Researcher: The target is a DUF1476 domain-containing protein from Rhizobiaceae.

Target sequence: MTALKKRAQALENQFARQAEIQFKARVRGSKMVGRWAAYTMGLDDVEAYARTVAVKQVVEPHRLLEQLRQDFSSAGVAVSDADIDSRIHQFIEQATDEIFAGQ

Starting nanobody, numbered sequentially along the chain: QVQLVETGGGLVQAGGSLRLSCAASGNTFGVFMMGWFRQAPGKQRELVAAILSNGITGYADSVKGRFTISRDNTKGSVYLQMNSLKPEDTAVYYCAAFKETPGDGVDIYWGRGTQVTVSS

Predicted structure:
């Protein structure tokens, strides 16, 4: 195995670790968003809802705000797009900070 | 510990199909989501598709309509059906399991990966 191949493997390992940290933060943060939304709507199974929000955020983050707006509207709860957007950013930043602090 | 083993990769012509399989073993209690990631040489690992334990799925825009994620609850296996493959889909595909841990923690377990090569 050449030195170039060993260096390339090291870089790929670093990218994998960075991706893992990012996805942990996104999952943890989007669960926080989901819990906030579930409590606001008065849903019975808060954690089940939080898991659906985590999947949405991780796979289709650009559609999370739209999904939350639709869920709030269906529950008859008034929450503005600006407030939803603010909560999404706030909780993902908080989760990111918490993961780095726990390192 | 969750152990993940991917199979089904290989070389395929553009427009072709492949089906990836992922077998999960070990302590899978608390695994709430499984997914497929891919990583091309020199690029970041990206999420392709994910499935919740209750069957809800999600897909990256680049694969929607072409890829289908599914699971066999009896076997604990997760599959990725990849149709209409393009050279851009060439990557190592990794199975991943997301496990809830105490204190609102999440652990991610990765398989070794399986190579998918799509030739023009």
């Amino acid at each position: 195995m050449t030195a170039l191949k060993k260096r390339a493997q090291a870089l790929e390992n670093q990218f994998a670790r960075q991706a893992e940290i990012q996805f942990k933060a996104r999952v943890r943060g989007s669960k926080m968003v989901g819990r906030w939304a579930a409590y606001t709507m008065g849903l019975d199974d808060v954690e089940a809802y939080a898991r659906t929000v985590a999947v949405k955020q991780v796979v289709e983050p650009h559609r999370l705000l739209e999904q939350l707006r639709q869920d709030f509207s269906s529950a008859g709860v008034a929450v503005s797009d600006a407030d939803i957007d603010s909560r999404i950013h706030q909780f993902i930043e908080q989760a990111t900070d918490e993961i780095f602090a726990g390192q | 510990q969750v152990q993940l083993v991917e199979t089904g990769g290989g070389l395929v012509q553009a427009g072709g199909s492949l089906r990836l399989s992922c077998a999960a073993s070990g302590n899978t209690f608390g695994v709430f989501m499984m997914g497929w990631f891919r990583q091309a040489p020199g690029k970041q690992r990206e999420l392709v598709a994910a499935i919740l334990s209750n069957g809800i799925t999600g897909y990256a825009d680049s694969v929607k309509g072409r890829f289908t994620i599914s699971r066999d609850n009896t076997k604990g296996s997760v599959y990725l059906q990849m149709n209409s493959l393009k050279p851009e889909d060439t990557a190592v595909y990794y199975c991943a399991a997301f496990k809830e841990t105490p204190g609102d923690g999440v652990d991610i377990y990765w398989g070794r990966g399986t190579q998918v090569t799509v030739s023009s």

Modeller: Every structure and binding outcome here is a prediction from modelled complexes, not a measurement.

Researcher: The first trial is D104Q, in the nanobody's CDR3. What happens?

Modeller: The modelled interaction gets weaker. D104 has a salt bridge with target R35 and a backbone hydrogen bond to target R28, whereas neutral glutamine only grazes R28. Binder G103 also loses its hydrogen bond to R28, and a new salt bridge from binder D107 to target K24 apparently does not compensate. The starting design remains the parent.

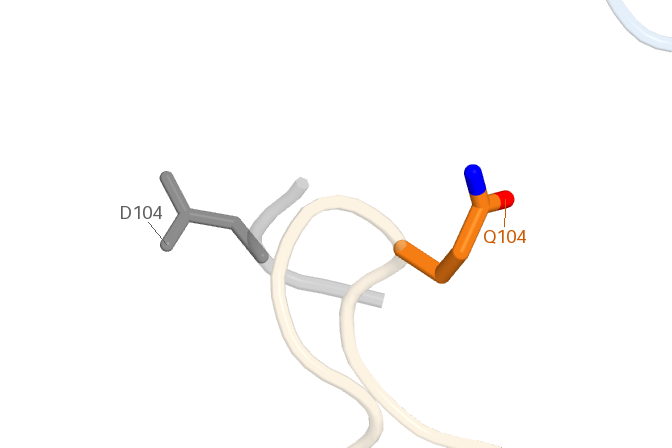
D104Q, with the old binder overlaid on the new pose, shows the old side chain in gray and the new in orange; target residues, blue in close-ups, are too distant to draw. Dashes in these pictures mark polar contacts in a single prediction; only those that persist from model to model count as bonds in the text.

Researcher: What about A50Y and L52F together, in CDR2?

Modeller: That variant is expected to be a much weaker binder, with no reliable placement on the target. In the parent, A50 just reaches target V59, and L52 rests against target R51, T52 and V55. Two aromatic rings may crowd this helix, though neither can be blamed separately.

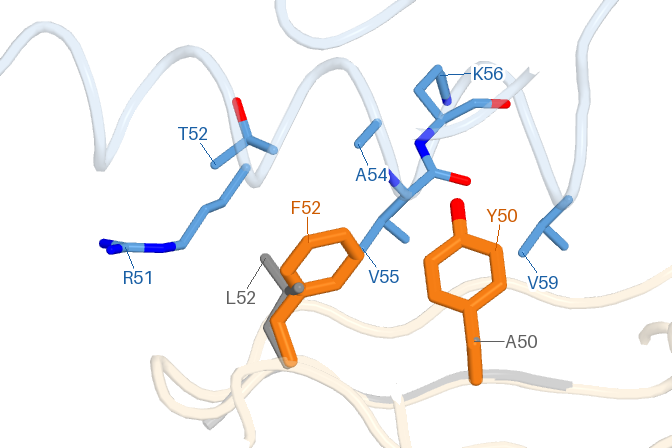
A50Y and L52F, overlaid on the parent's pose, beside target R51, T52, V55 and V59.

Researcher: And F32I, in CDR1?

Modeller: A weaker binder is expected. Isoleucine keeps phenylalanine's contact with target R51, but its neighbours shift: binder M33 trades target V55 for V58, and binder L47 loses target F23 and V58. The branched side chain may seat the nanobody less well than the flat ring.

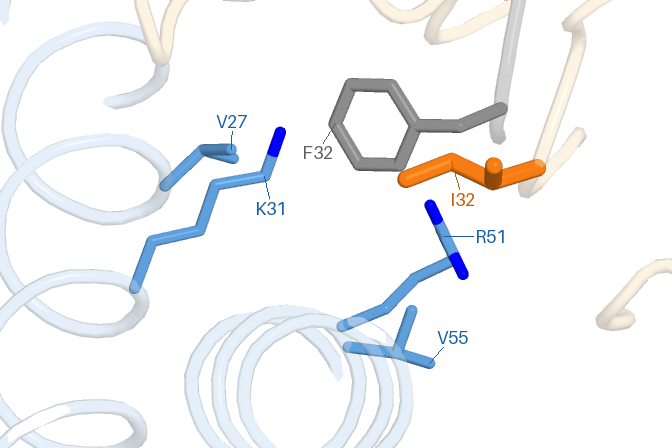
F32I with target V27, K31, R51 and V55.

Researcher: How does I108T, in CDR3, compare?

Modeller: The modelled interaction gets far weaker, and the docking becomes uncertain. I108 lies against target E20, F23 and K24. Although two of those are charged, their carbon stems offer a greasy surface, which a smaller, polar threonine probably covers poorly.

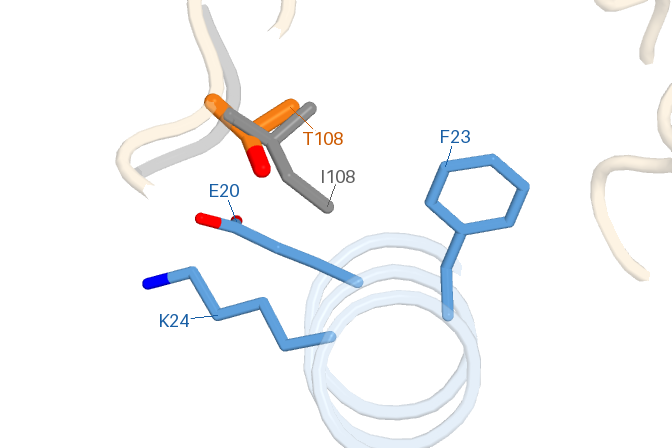
I108T beside target E20, F23 and K24.

Researcher: Suppose M33V in CDR1 is paired with V106F in CDR3.

Modeller: Expect a much weaker binder, with no dependable predicted arrangement. The parent's M33 touches target V55, and its V106 touches target V27. Shortening one could leave a gap and enlarging the other could cause crowding, but the pair does not distinguish these possibilities.

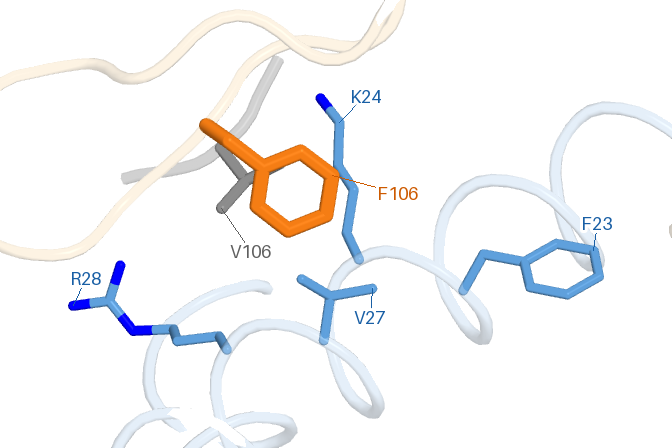
V106F near target F23, K24, V27 and R28.

Researcher: Next is G58D in CDR2 with D104R.

Modeller: The modelled interaction weakens sharply, leaving no trustworthy complex. Binder G58 only skims target V55 and V59, and aspartate there would bring negative charge near target E60. Arginine at 104 would face target R28 and R35, the old aspartate's partners. Either repulsion could contribute.

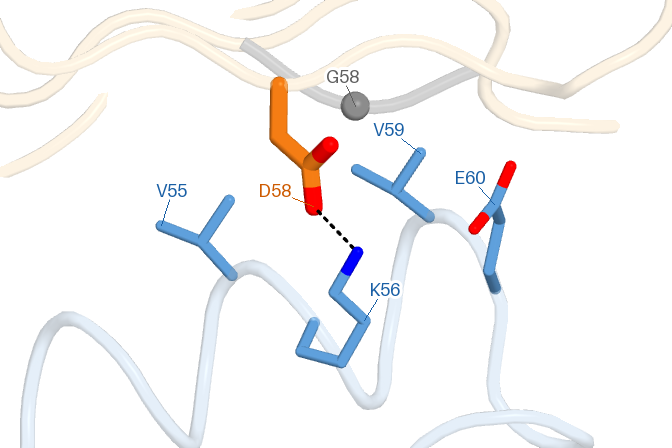
G58D with target V55, K56, V59 and E60.

Researcher: What do Y59Q in CDR2 and D104G do together?

Modeller: They give what is expected to be a stronger binder, and it becomes the parent. Q59, like the tyrosine, hardly meets target V59 and E60. G104 gives up the aspartate's bonds to target R28 and R35, while binder M33 adds a contact with target V58. The salt bridge is evidently dispensable in this combination. Glycine may let the loop settle differently, but the contacts don't clearly explain the gain or assign it to either mutation.

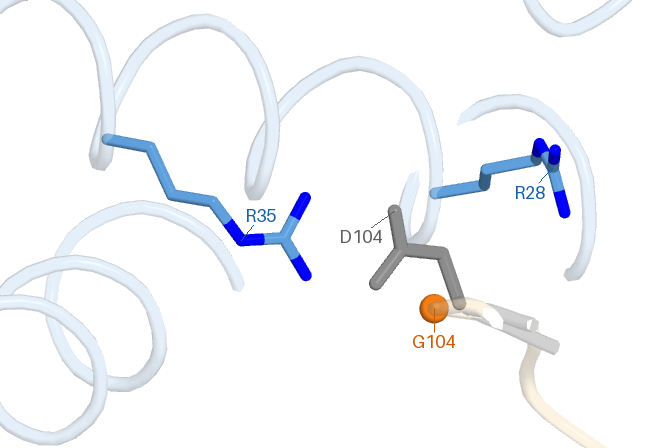
D104G beside target R28 and R35.

Researcher: With both carried forward, what does M33Y do?

Modeller: It makes the modelled interaction much weaker, and no convincing fit emerges. M33 now lies against target V55 and V58. A slender, flexible methionine may suit that hydrophobic patch better than either a broad tyrosine or the short valine in the earlier pair.

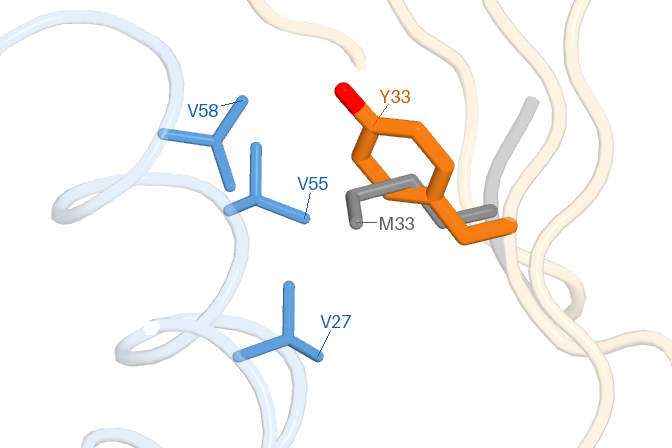
M33Y near target V27, V55 and V58.

Researcher: Take G104N and V106Y, both in CDR3.

Modeller: This is expected to be a far weaker binder, and its position on the target is unresolved. The parent's G104 brushes target R28 and R35, and V106 sits on target V27. Both mutations add bulk, and one removes glycine's flexibility, so the loop may no longer fit.

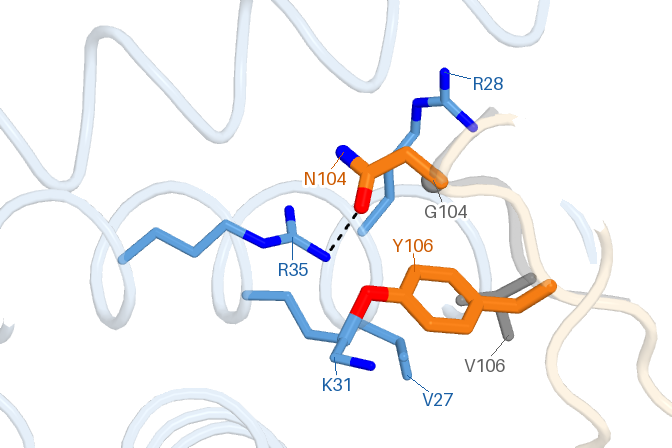
G104N and V106Y with target V27, R28, K31 and R35.

Researcher: How about Q59R with V106F?

Modeller: Again the modelled interaction gets much weaker, without a credible docking. Binder Q59 has only marginal contact with target V59 and E60, while V106 rests on target V27. Every variant with an aromatic at 106 has fared this way, which suggests limited room, although each carries a second mutation.

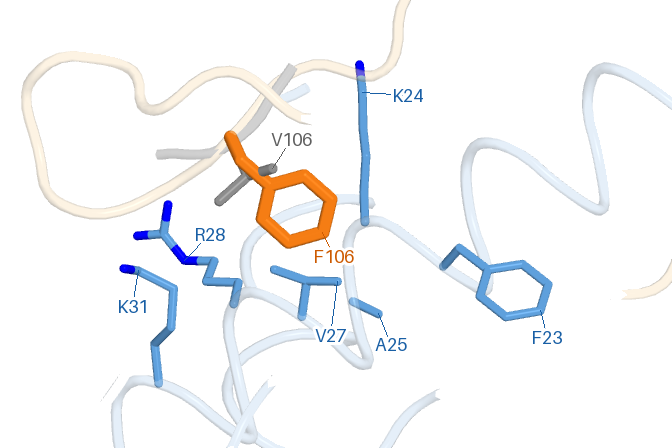
V106F, overlaid on the parent's pose, near target K24, V27 and R28.

Researcher: And V106P alone?

Modeller: It is expected to be a weaker binder. Proline keeps target V27 and adds K24, and binder F32 reaches target K31, but binder M33 loses target V58. The compact ring seems to be accommodated, yet its rigid backbone may shift the loop unfavorably.

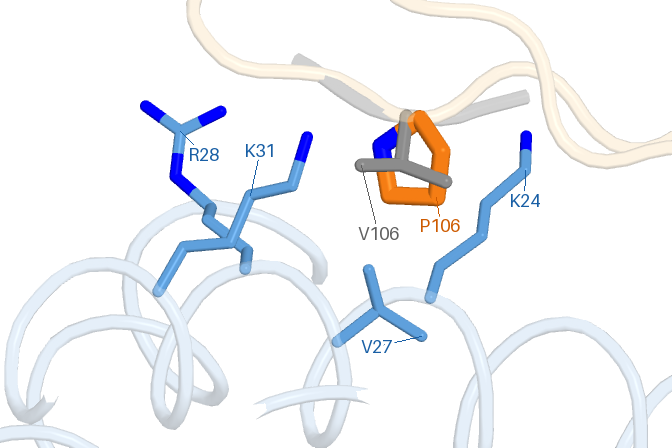
V106P with target K24, V27, R28 and K31.

Researcher: The next trial combines F32Y with I56F, in CDR2.

Modeller: The modelled interaction becomes much weaker. Y32 keeps target R51 and adds K31, while F56 presses on target T52 and V55, which isoleucine scarcely reached. Binder M33 loses target V58, but the contacts don't account for so large a drop. Touching more of the target is no guarantee of a better fit.

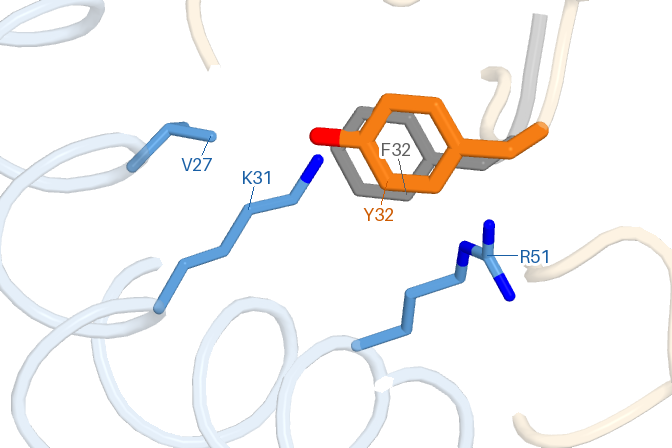
F32Y beside target V27, K31 and R51.

Researcher: What comes of G104Q?

Modeller: A weaker binder is expected. Glycine lightly touches target R28 and R35, whereas glutamine holds no lasting contact. Glutamine has now fared worse than both aspartate and glycine here, perhaps because it offers neither the charge of one nor the backbone freedom of the other.

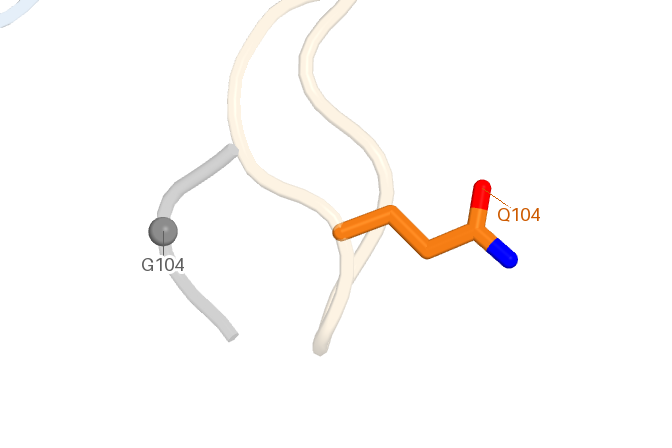
G104Q, with the old binder overlaid on the new pose and no target residue near enough to draw.

Researcher: What about I108L?

Modeller: The modelled interaction gets stronger, so this is the new parent. Leucine keeps target E20 and K24 but gives up F23, which binder F98 now contacts. Leucine is as large and hydrophobic as isoleucine but branches farther from the backbone, which may let the two binder residues share this surface more comfortably.

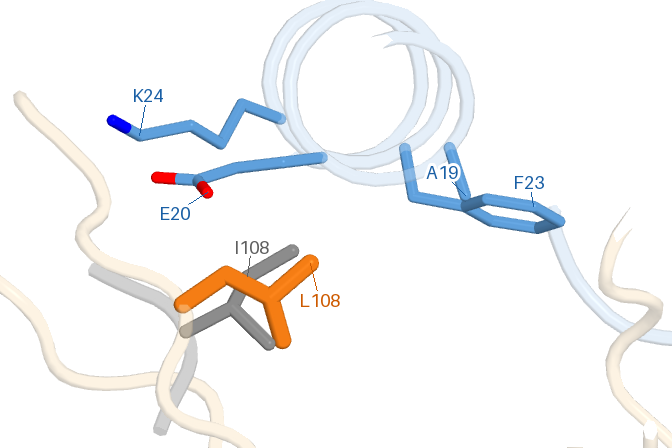
I108L with target A19, E20, F23 and K24.

Researcher: Then G58S, on that parent?

Modeller: It is expected to be a stronger binder and is carried forward. Where glycine merely skimmed target V55 and V59, serine nestles against V59 and hydrogen-bonds to target E60. A small, neutral hydroxyl group plausibly suits that acidic neighbour, unlike the negative aspartate in the earlier pair.

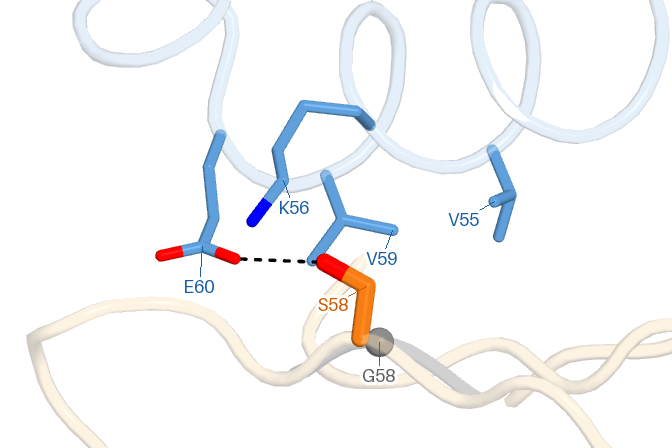
G58S beside target V55, K56, V59 and E60.

Researcher: How do I56L and L108F fare together?

Modeller: The modelled interaction gets far weaker. L56 loses isoleucine's faint contact with target T52 and V55. F108 keeps target K24 but swaps E20 for F23, and binder F32 and E100 both stop resting against target K31. The larger ring might displace the nanobody, though its effect is not isolated.

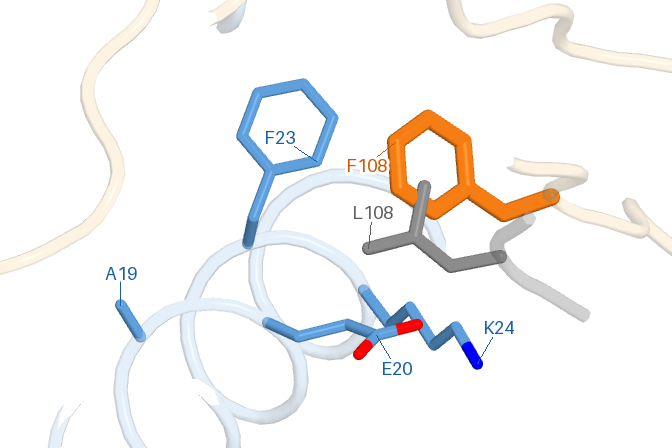
L108F with target A19, E20, F23 and K24.

Researcher: And G103N, in CDR3?

Modeller: The modelled interaction stays about the same, and the parent is kept. Glycine and asparagine both only graze target R28, so this side chain probably contributes little to the interface.

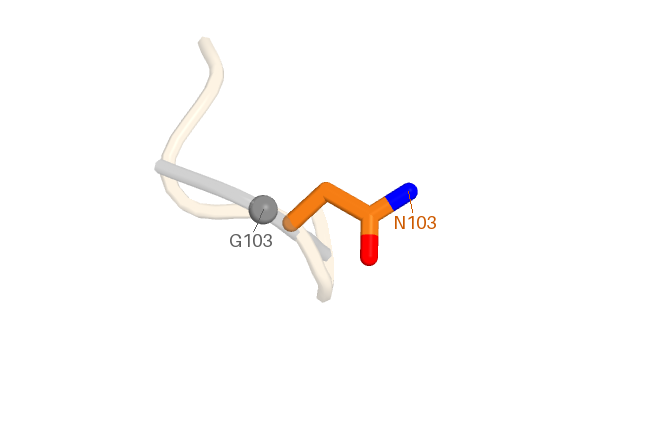
G103N, with no target residue close enough to draw.

Researcher: What does L108Q do?

Modeller: It is expected to make a much weaker binder, with no settled placement. Leucine's contacts with target E20 and K24 might seem to invite a polar group. Yet glutamine and threonine both fare badly, suggesting that hydrophobic contact is what matters here.

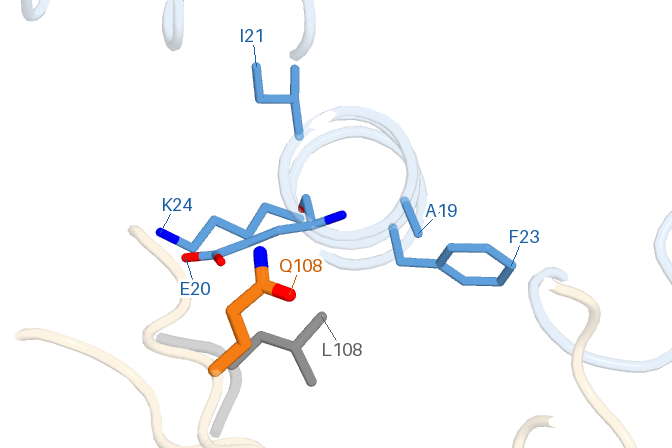
L108Q, overlaid on the parent's pose, near target E20, F23 and K24.

Researcher: What about F98W, in CDR3?

Modeller: The modelled interaction weakens greatly, so the parent stays. Tryptophan retains target F23 and V27, and new contacts appear, including a salt bridge from binder E100 to target R35. However, binder F32 loses target K31 and R51, and binder M33 loses target V55. The bigger ring may lever CDR1 away.

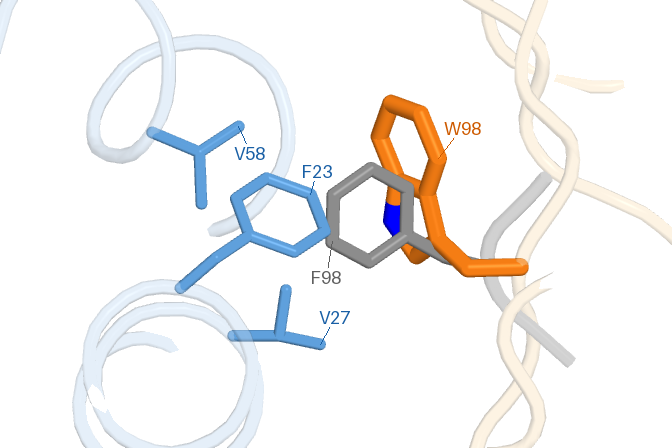
F98W with target F23, V27 and V58.

Researcher: Which design is best overall?

Modeller: The one carrying G58S, Y59Q, D104G and I108L. It is expected to be a much stronger binder than the starting nanobody, and its interface is predicted with confidence.

Its sequence is: QVQLVETGGGLVQAGGSLRLSCAASGNTFGVFMMGWFRQAPGKQRELVAAILSNGITSQADSVKGRFTISRDNTKGSVYLQMNSLKPEDTAVYYCAAFKETPGGGVDLYWGRGTQVTVSS

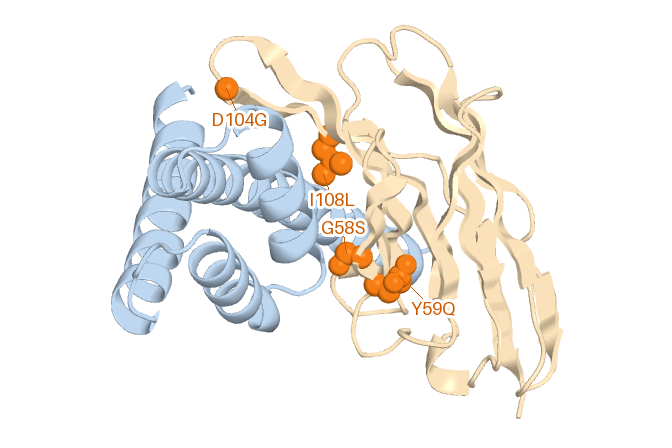
The whole final complex, with the target pale blue, the binder pale orange and side chains that differ from the start as orange spheres.

Researcher: So what does this target want from a binder?

Modeller: The predictions favor closely fitted hydrophobic side chains on its helices. Binder F98 and V106 cover target V27, with F98 also on F23. Binder L108 lies along target E20 and K24, M33 meets target V55 and V58, and F32 meets target K31 and R51. Binder L52 and framework residues F37, L47 and W110 extend this surface, though none is tested alone.

Among the polar contacts, the predictions favor a small hydrogen-bonding serine at binder 58, facing target E60. Glycine works at binder 104, its backbone bonding to target R28 in the final complex. Untested salt bridges link binder E100 to target K31 and R51, binder D61 to target R63, and binder K64 to target E60.

They disfavor polar side chains at binder 108, glutamine at 104, isoleucine at 32, proline at 106 and bulkier rings at 33 or 98. Aromatics at binder 50, 52, 56, 106 and 108, and charges matching nearby target residues, also look risky, although that evidence comes only from paired mutations.